# A nanobody against a DUF523 domain protein, substitution by substitution

The target was a bacterial DUF523 domain-containing protein; the DUF label marks a domain of unknown function. The binder was a nanobody, a single antibody domain that usually grips its target through three loops, CDR1, CDR2 and CDR3.

Target sequence: MKKFLLSTCLAGENVRYDGGNNKIENAAFQRLVDAGLAVTACPEVDAGLSAPRRPCEIKGEGGGCAVLEGRAEVYGDDGQHLTEPFVKGAHMTLAKARENGCAAALLKHRSPSCGSTLIYDGTFSGVKIIGKGVTAALLAANGIRLFSEETLEEFLKYMEE

Starting nanobody sequence: QVQLVESGGGLVQAGGTLKLSCAASGSISSLISMAWYRQAPGKQRELVASIFRGGSTDYADSVKGRFTISKDNAENTLYLRMNSLKPEDTAVYYCKANRFARGLYYEYWGQGTQVTVSS

This is the structural model for those sequences.
Amino acid sequence: MKKFLLSTCLAGENVRYDGGNNKIENAAFQRLVDAGLAVTACPEVDAGLSAPRRPCEIKGEGGGCAVLEGRAEVYGDDGQHLTEPFVKGAHMTLAKARENGCAAALLKHRSPSCGSTLIYDGTFSGVKIIGKGVTAALLAANGIRLFSEETLEEFLKYMEE
Amino acid sequence: QVQLVESGGGLVQAGGTLKLSCAASGSISSLISMAWYRQAPGKQRELVASIFRGGSTDYADSVKGRFTISKDNAENTLYLRMNSLKPEDTAVYYCKANRFARGLYYEYWGQGTQVTVSS
């Protein structure tokens, strides 16, 4: 039975920046969680950021990869510089995935930490661009296959292999 | 490619202090993080302390308050100051560096330095 990494808000924990959650309501998925296969992580809360907290976006071209390379930064909508906790959280999440043998991750879409395909553009205006969050980029660079709640059917099929 | 060389290990009495150094062959200012790990005989290698590019640190519970990780970007050197040493701190200490470049993740390890704490 293979374990997978799961964004904590998708498990129903109130770790979103606004204090809410994004619990997945799907019976097949819940059976995997009930079987003990999910390893939860919230990179931002795990690194010490609160819930609730100010919304954050990556500023600079290149998304999470650029943040990891030192070419882009993460800011809150109040101007607080948050790159360091995002990078720390990404490493904590990678370590957790490695410790538990996770080859796949089911991550919250569009998050500046966990977005697998789209992220916000850093203007706090709702504009989305192609890119990965900081944690998602680190996990992908380490061979962990990424899914989101928008690709849940593909994830469930992957788990059945 | 980054080469890492540890130094400063040795034999010390319990309660003593040591300072480990890890010299890097290249710039450390752009590395995502650097860390100290240790491995005692018959045990798995364990994380001791990490330092991230912006200066944030993290410590294993067993060393918190006794050990201090730091780095000097100008000298390309990572440090571990170890106070109030205990016999259970006896291990080979390894320096690790992590680099992310062009979508690739690199891990570099030193060869280790022995620390022995006598009771």

Residues are numbered sequentially along each chain as shown. Every structure and every binding outcome described here was computed from modeled complexes, not measured.

The site on the target was built mostly from helices. It offered a greasy patch (Cys65, Leu68, Leu138, Ala141) beside polar and charged residues, among them Glu69, Glu84, Lys88, His91 and Arg98. In the starting model, CDR3 covered the greasy patch with Phe100, while its Tyr105 lay against target Leu94, Leu138 and Asn142 and its Glu107 paired with target Arg98. CDR2 ran along Glu84 and Lys88, and Ile32 of CDR1 touched Leu68 and His91. This was the first working design.

## Glycine 54 to leucine, serine 56 to leucine

The first mutant carried glycine 54 to leucine and serine 56 to leucine, both in CDR2. It scored far above the starting design and became the working design. Both original residues had made backbone hydrogen bonds to target Glu84, and both leucines kept them. Leu54 now also packed against Glu84, while Leu56 reached Glu84, Pro85 and Lys88. Nearby, binder Phe52 gained Val87 and Asp58 gained a salt bridge with Lys88, although Arg53 lost its side-chain hydrogen bonds to the backbone of Val67 and Leu68. The added nonpolar surface probably helped, but the two leucines were not tested apart.

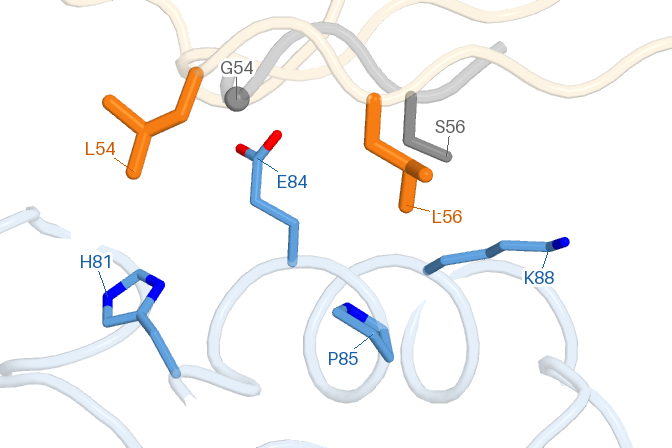
Glycine 54 to leucine and serine 56 to leucine near target His81, Glu84, Pro85 and Lys88, with the old side chains gray, the new ones orange and the target's residues blue. Throughout, dashed lines are the polar contacts of just the one model drawn; the text goes by what most predictions agree on, which may be fewer bonds.

## Phenylalanine 52 to asparagine, leucine 56 to lysine

The next mutant changed two CDR2 residues, phenylalanine 52 to asparagine and leucine 56 to lysine. Computed binding went down sharply, and the working design stayed as it was. Phe52 had rested on target Val87, Lys88 and His91, and Leu56 on Glu84, Pro85 and Lys88. The mutant could not be placed reliably, so its own contacts are unknown. One likely problem is that asparagine is polar and lacks the aromatic ring that had covered Val87.

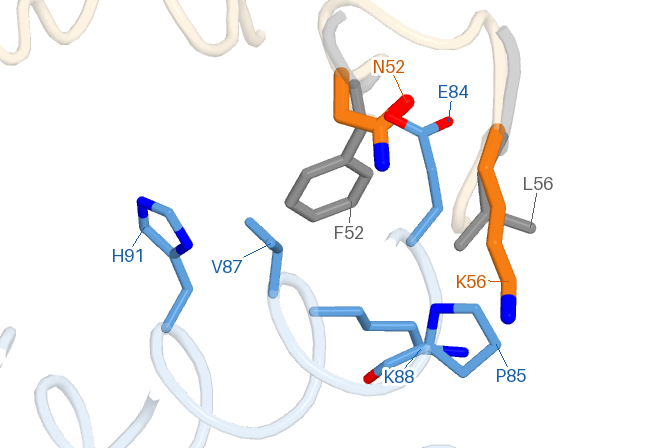
Leucine 56 to lysine and phenylalanine 52 to asparagine, with the mutant laid onto the earlier design's pose near target Glu84, Pro85, Val87, Lys88 and His91.

## Leucine 56 to threonine, alanine 101 to asparagine

Here leucine 56 became threonine in CDR2 and alanine 101 became asparagine in CDR3. The mutant was strongly disfavored by the calculation and was set aside. The nanobody settled in a different pose, in which Thr56 hydrogen-bonded to target Glu73 and lay against His81 instead of meeting Glu84, Pro85 and Lys88. Residue 101 had only grazed Glu69, and as asparagine it held no lasting contact. Threonine, smaller and more polar than leucine, may have been a poor anchor for the original pose.

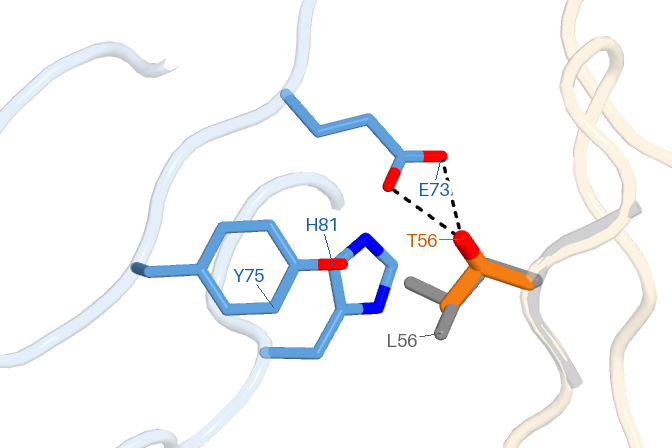
Leucine 56 to threonine, with the old binder laid onto the new pose near target Glu73, Tyr75 and His81.

## Serine 33 to threonine, aspartate 58 to valine

This mutant combined serine 33 to threonine in CDR1 with aspartate 58 to valine in CDR2. The predicted effect was strongly negative, and neither substitution was kept. Ser33 had made only slight contact with target His91, whereas Asp58 had packed against Lys88 and formed a salt bridge with it. No trustworthy placement emerged for the mutant. Valine has no charge to offer Lys88, which plausibly accounts for part of the drop, though threonine 33 cannot be cleared.

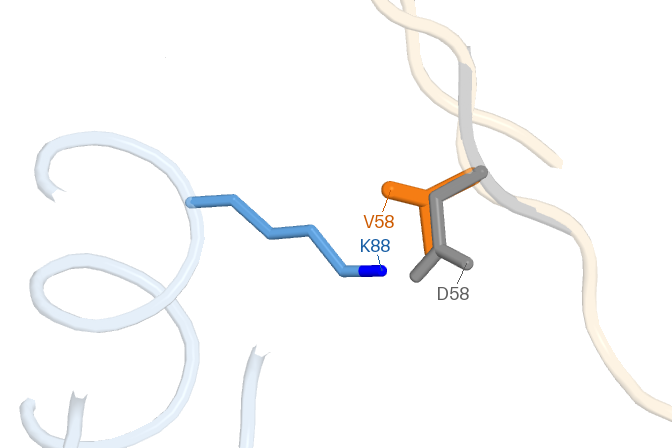
Aspartate 58 to valine, with the mutant laid onto the earlier design's pose near target Lys88.

## Phenylalanine 52 to tyrosine, tyrosine 105 to methionine

Phenylalanine 52 was changed to tyrosine in CDR2, and tyrosine 105 to methionine in CDR3. The pair was favored by the calculation, a plain gain, and became the working design. Tyr52 covered the same target residues as Phe52 had: Val87, Lys88 and His91. Met105 still packed on Leu94, Leu138 and Asn142 but gave up tyrosine's hydrogen bond to His91. The contacts do not explain the improvement, nor do they show which substitution brought it.

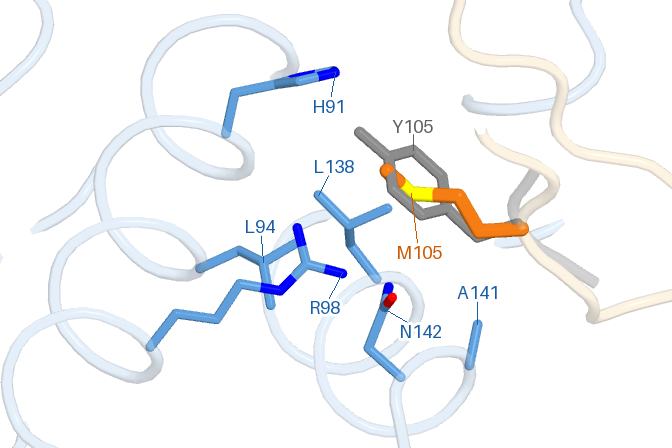
Tyrosine 105 to methionine near target His91, Leu94, Arg98, Leu138, Ala141 and Asn142.

## Serine 33 to asparagine, phenylalanine 100 to tryptophan

The next mutant paired serine 33 to asparagine in CDR1 with phenylalanine 100 to tryptophan in CDR3. It scored far below the working design, which was retained. Ser33 had by then been hydrogen-bonded to target His91, and Phe100 sat among Cys65, Leu68, Glu69, Leu138 and Ala141. The model did not settle on a dependable pose for the mutant. Tryptophan is nonpolar enough for this patch, so its greater bulk is the likelier difficulty at position 100.

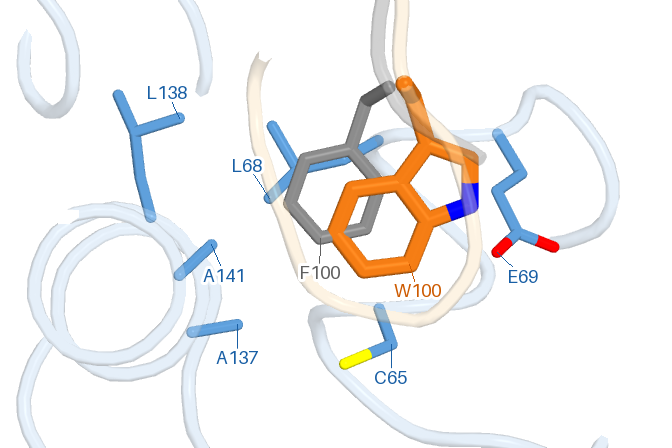
Phenylalanine 100 to tryptophan, with the mutant laid onto the earlier design's pose near target Cys65, Leu68, Glu69, Ala137, Leu138 and Ala141.

## Tyrosine 52 to phenylalanine, leucine 54 to glycine, leucine 56 to serine

Three substitutions returned CDR2 to its starting residues: tyrosine 52 to phenylalanine, leucine 54 to glycine and leucine 56 to serine. Computed binding fell by a large margin, so the working design was unchanged. The leucines had packed on target Glu84, with Leu56 also covering Pro85 and Lys88. The mutant's pose was too uncertain to read. Losing both nonpolar side chains is a reasonable explanation, and it matches the first mutant, where the same leucines arrived together.

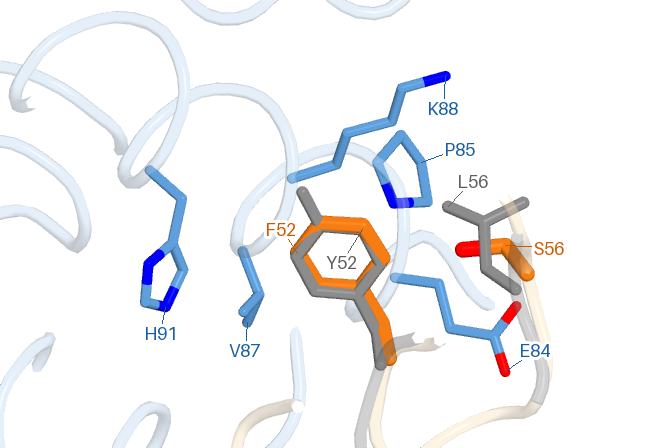
Tyrosine 52 to phenylalanine and leucine 56 to serine near target Glu84, Pro85, Val87, Lys88 and His91.

## Tyrosine 52 to phenylalanine, alanine 101 to arginine

Tyrosine 52 again became phenylalanine, this time alongside alanine 101 to arginine in CDR3. The score was essentially level with that of the working design, which therefore stayed in place. Phe52 kept tyrosine's contacts with target Val87, Lys88 and His91, and Arg101 brushed Glu69 as lightly as alanine had. With the contacts unchanged, a level result is unsurprising, though two small opposing effects could also have cancelled.

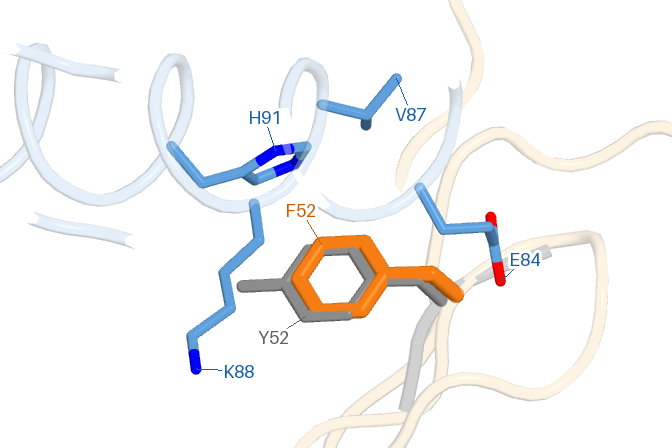
Tyrosine 52 to phenylalanine near target Glu84, Val87, Lys88 and His91.

## Serine 33 to leucine, alanine 101 to arginine, methionine 105 to tyrosine

This mutant joined serine 33 to leucine in CDR1 with alanine 101 to arginine and methionine 105 to tyrosine in CDR3. It was plainly superior by the score and became the working design. Leu33 replaced serine's hydrogen bond to target His91 with packing against the same residue. Tyr105 restored its own hydrogen bond to His91 and packed there too, while still covering Leu94, Leu138 and Asn142. Arg101 touched Glu69 only lightly. Tyr52 let go of His91, and binder Lys96 no longer sat close to the like-charged Arg98. Fuller use of His91 may have helped, but the three substitutions cannot be separated.

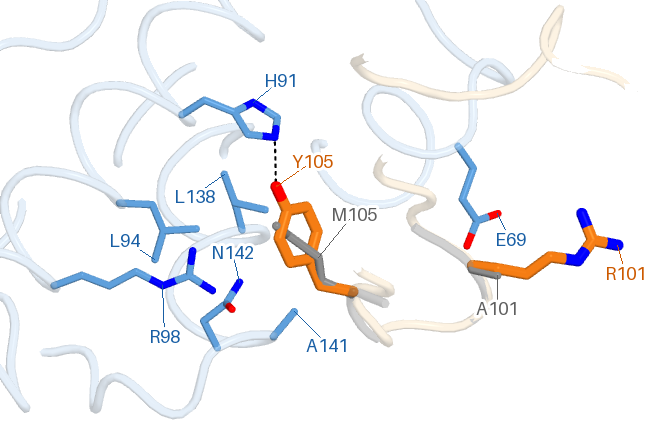
Methionine 105 to tyrosine and alanine 101 to arginine near target Glu69, His91, Leu94, Arg98, Leu138, Ala141 and Asn142.

## Tyrosine 52 to phenylalanine, aspartate 58 to tyrosine, arginine 101 to alanine

The substitutions here were tyrosine 52 to phenylalanine, aspartate 58 to tyrosine and arginine 101 to alanine. The mutant was heavily disfavored by the calculation and was not carried forward. Phe52 held target Val87 and Lys88 and even regained His91, while residue 101 still only skimmed Glu69. Tyr58, however, found no stable partner where Asp58 had paired with Lys88. Elsewhere, Ile32 lost Val87 and Arg53 lost a salt bridge with Glu73. The missing negative charge at position 58 is the most likely cause.

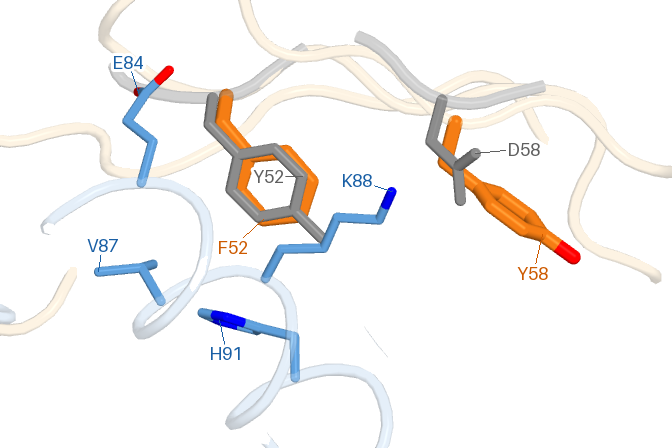
Tyrosine 52 to phenylalanine and aspartate 58 to tyrosine near target Glu84, Val87, Lys88 and His91.

## Glycine 55 to leucine, phenylalanine 100 to tyrosine

Glycine 55 in CDR2 was changed to leucine, and phenylalanine 100 in CDR3 to tyrosine. The predicted effect was negative and large, leaving the working design as before. Gly55 had made a backbone hydrogen bond to target Glu84, and Phe100 had filled the patch around Cys65, Leu68, Leu138 and Ala141. Neither new residue could be located with confidence. Tyrosine's added polar hydroxyl may suit that greasy patch poorly, but leucine 55 could equally be to blame.

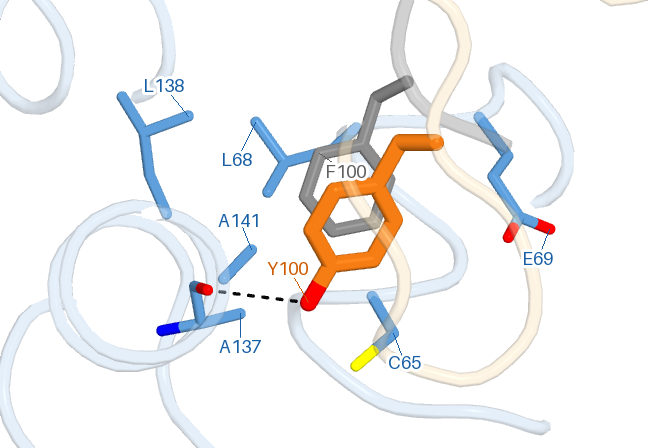
Phenylalanine 100 to tyrosine near target Cys65, Leu68, Glu69, Ala137, Leu138 and Ala141.

## Glycine 55 to histidine, leucine 56 to methionine, phenylalanine 100 to proline

Glycine 55 to histidine and leucine 56 to methionine altered CDR2, while phenylalanine 100 to proline altered CDR3. The mutant was far inferior by the score, and the working design remained. At stake were backbone hydrogen bonds from residues 55 and 56 to target Glu84, Leu56's packing on Glu84 and Lys88, and Phe100's place in the greasy patch. The replacement contacts could not be resolved. Proline has no aromatic ring to fill that patch, a probable contributor among three candidates.

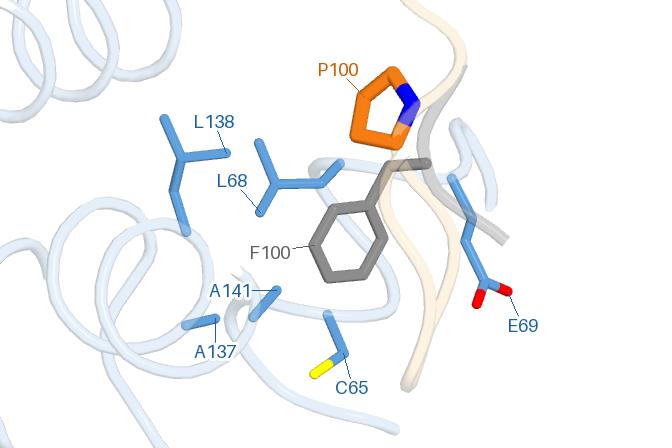
Phenylalanine 100 to proline, with the mutant laid onto the earlier design's pose near target Cys65, Leu68, Glu69, Ala137, Leu138 and Ala141.

## Tyrosine 52 to arginine, arginine 53 to phenylalanine, leucine 54 to proline

Three neighbors in CDR2 changed together: tyrosine 52 to arginine, arginine 53 to phenylalanine and leucine 54 to proline. Computed binding went down steeply, and all three were dropped. Tyr52 had covered target Val87 and Lys88, Arg53 had formed a salt bridge with Glu73, and residues 53 and 54 had each made a backbone hydrogen bond to Glu84. The mutant gave no reliable pose. Phenylalanine cannot replace arginine's charge opposite Glu73, which may be one of several losses.

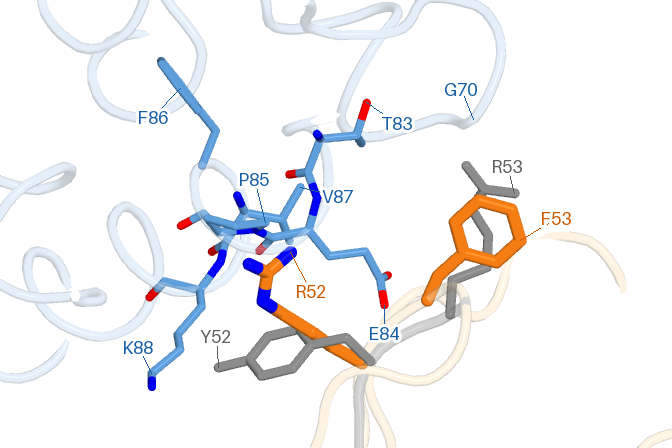
Arginine 53 to phenylalanine and tyrosine 52 to arginine, with the mutant laid onto the earlier design's pose near target Gly70, Thr83, Glu84, Pro85, Phe86, Val87 and Lys88.

## Isoleucine 32 to valine, leucine 56 to valine, glycine 103 to serine

This mutant trimmed isoleucine 32 and leucine 56 to valine and changed glycine 103 to serine. It scored far below the working design, which was kept. Val32 held target His91 but lost Leu68 and Val87. Val56 kept its backbone hydrogen bond and packing at Glu84 but lost Lys88. Arg53 also lost its backbone hydrogen bond to Glu84, while Ser103 made only glancing contacts. The shorter side chains probably covered too little, although the size of the drop seems more than these losses explain.

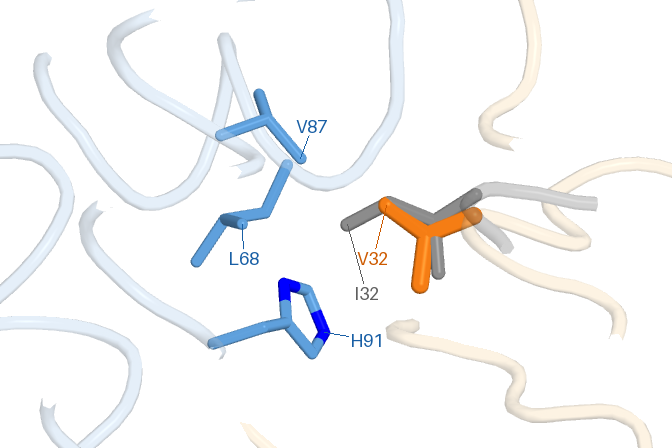
Isoleucine 32 to valine near target Leu68, Val87 and His91.

## Leucine 56 to tyrosine, glycine 103 to arginine

Leucine 56 became tyrosine in CDR2, and glycine 103 became arginine in CDR3. The mutant was disfavored by the calculation, a plain loss, so the working design stood. Tyr56 reproduced leucine's backbone hydrogen bond to target Glu84 and its packing on Glu84 and Lys88. Arg103 lay at the edge of Cys65, Glu69 and Ala141, touching them only faintly. These contacts do not account for the lower score.

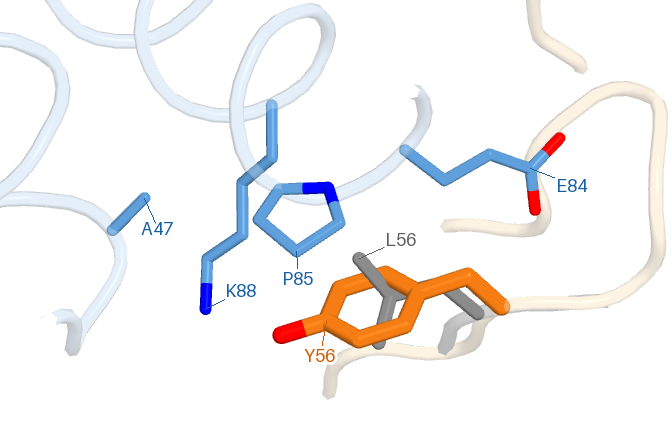
Leucine 56 to tyrosine near target Ala47, Glu84, Pro85 and Lys88.

## Phenylalanine 100 to tyrosine, glycine 103 to valine, tyrosine 105 to glutamine

The last mutant changed three CDR3 residues: phenylalanine 100 to tyrosine, glycine 103 to valine and tyrosine 105 to glutamine. Its predicted effect was strongly negative, and it was rejected. Phe100 had occupied the greasy patch, and Tyr105 had bonded to target His91 while packing on Leu94, Leu138 and Asn142. The mutant's own interface could not be modeled confidently. Glutamine's polar, nonaromatic side chain seems a poor match for the two leucines, but the three changes remain entangled.

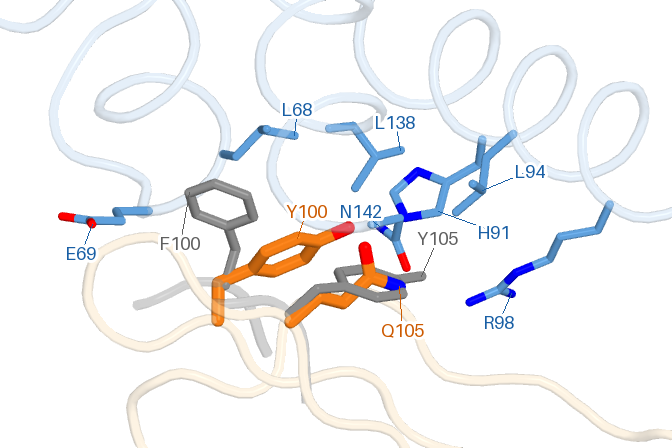
Phenylalanine 100 to tyrosine and tyrosine 105 to glutamine, with the mutant laid onto the earlier design's pose near target Leu68, Glu69, His91, Leu94, Arg98, Leu138 and Asn142.

## The final design

The overall best was the mutant that introduced Leu33, Arg101 and Tyr105. It differed from the start by leucines at 33, 54 and 56, tyrosine at 52 and arginine at 101, and it scored far above the start.

Final nanobody sequence: QVQLVESGGGLVQAGGTLKLSCAASGSISSLILMAWYRQAPGKQRELVASIYRLGLTDYADSVKGRFTISKDNAENTLYLRMNSLKPEDTAVYYCKANRFRRGLYYEYWGQGTQVTVSS

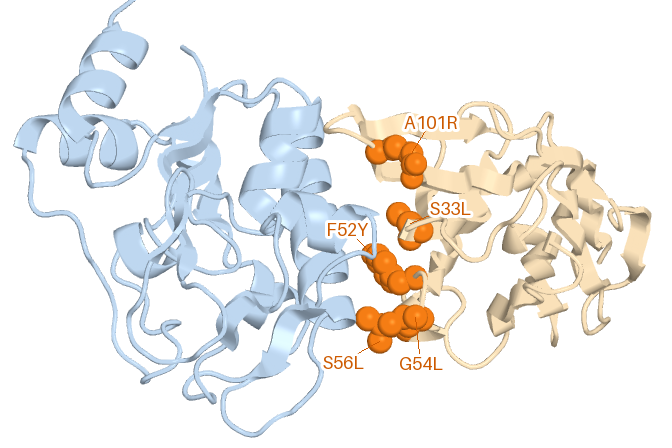
The whole final complex, with the target pale blue, the binder pale orange and the side chains that differ from the start shown as orange spheres.

## What this target wants from a binder

The predictions favor a nonpolar CDR3 anchor at position 100, set into target Cys65, Leu68, Leu138 and Ala141. Phenylalanine was in every successful design; tryptophan, tyrosine and proline appeared only in mutants that scored far lower, always with other changes. At 105, tyrosine or methionine could cover Leu94 and Leu138, while glutamine appeared only in a losing combination.

In CDR2, position 52 favors an aromatic side chain over Val87 and Lys88, with phenylalanine and tyrosine nearly interchangeable. Leucines at 54 and 56 are favored as a pair along Glu84 and Lys88, and none of the replacements tried at 56 helped. Position 58 wants a negative charge for Lys88: valine and tyrosine both coincided with large losses. Arginine 53 suits Glu73, and glycine 55 is best left alone, though the evidence for both comes only from combined changes.

In CDR1, isoleucine 32 and leucine 33 suit the surface around His91. Position 101 appears tolerant, since alanine and arginine both made only light contact. Glycine 103 is the cautious choice, because serine, arginine and valine appeared only in mutants that lost. Above all, the predictions warn against polar replacements at the greasy contacts and against removing the charge that faces Lys88.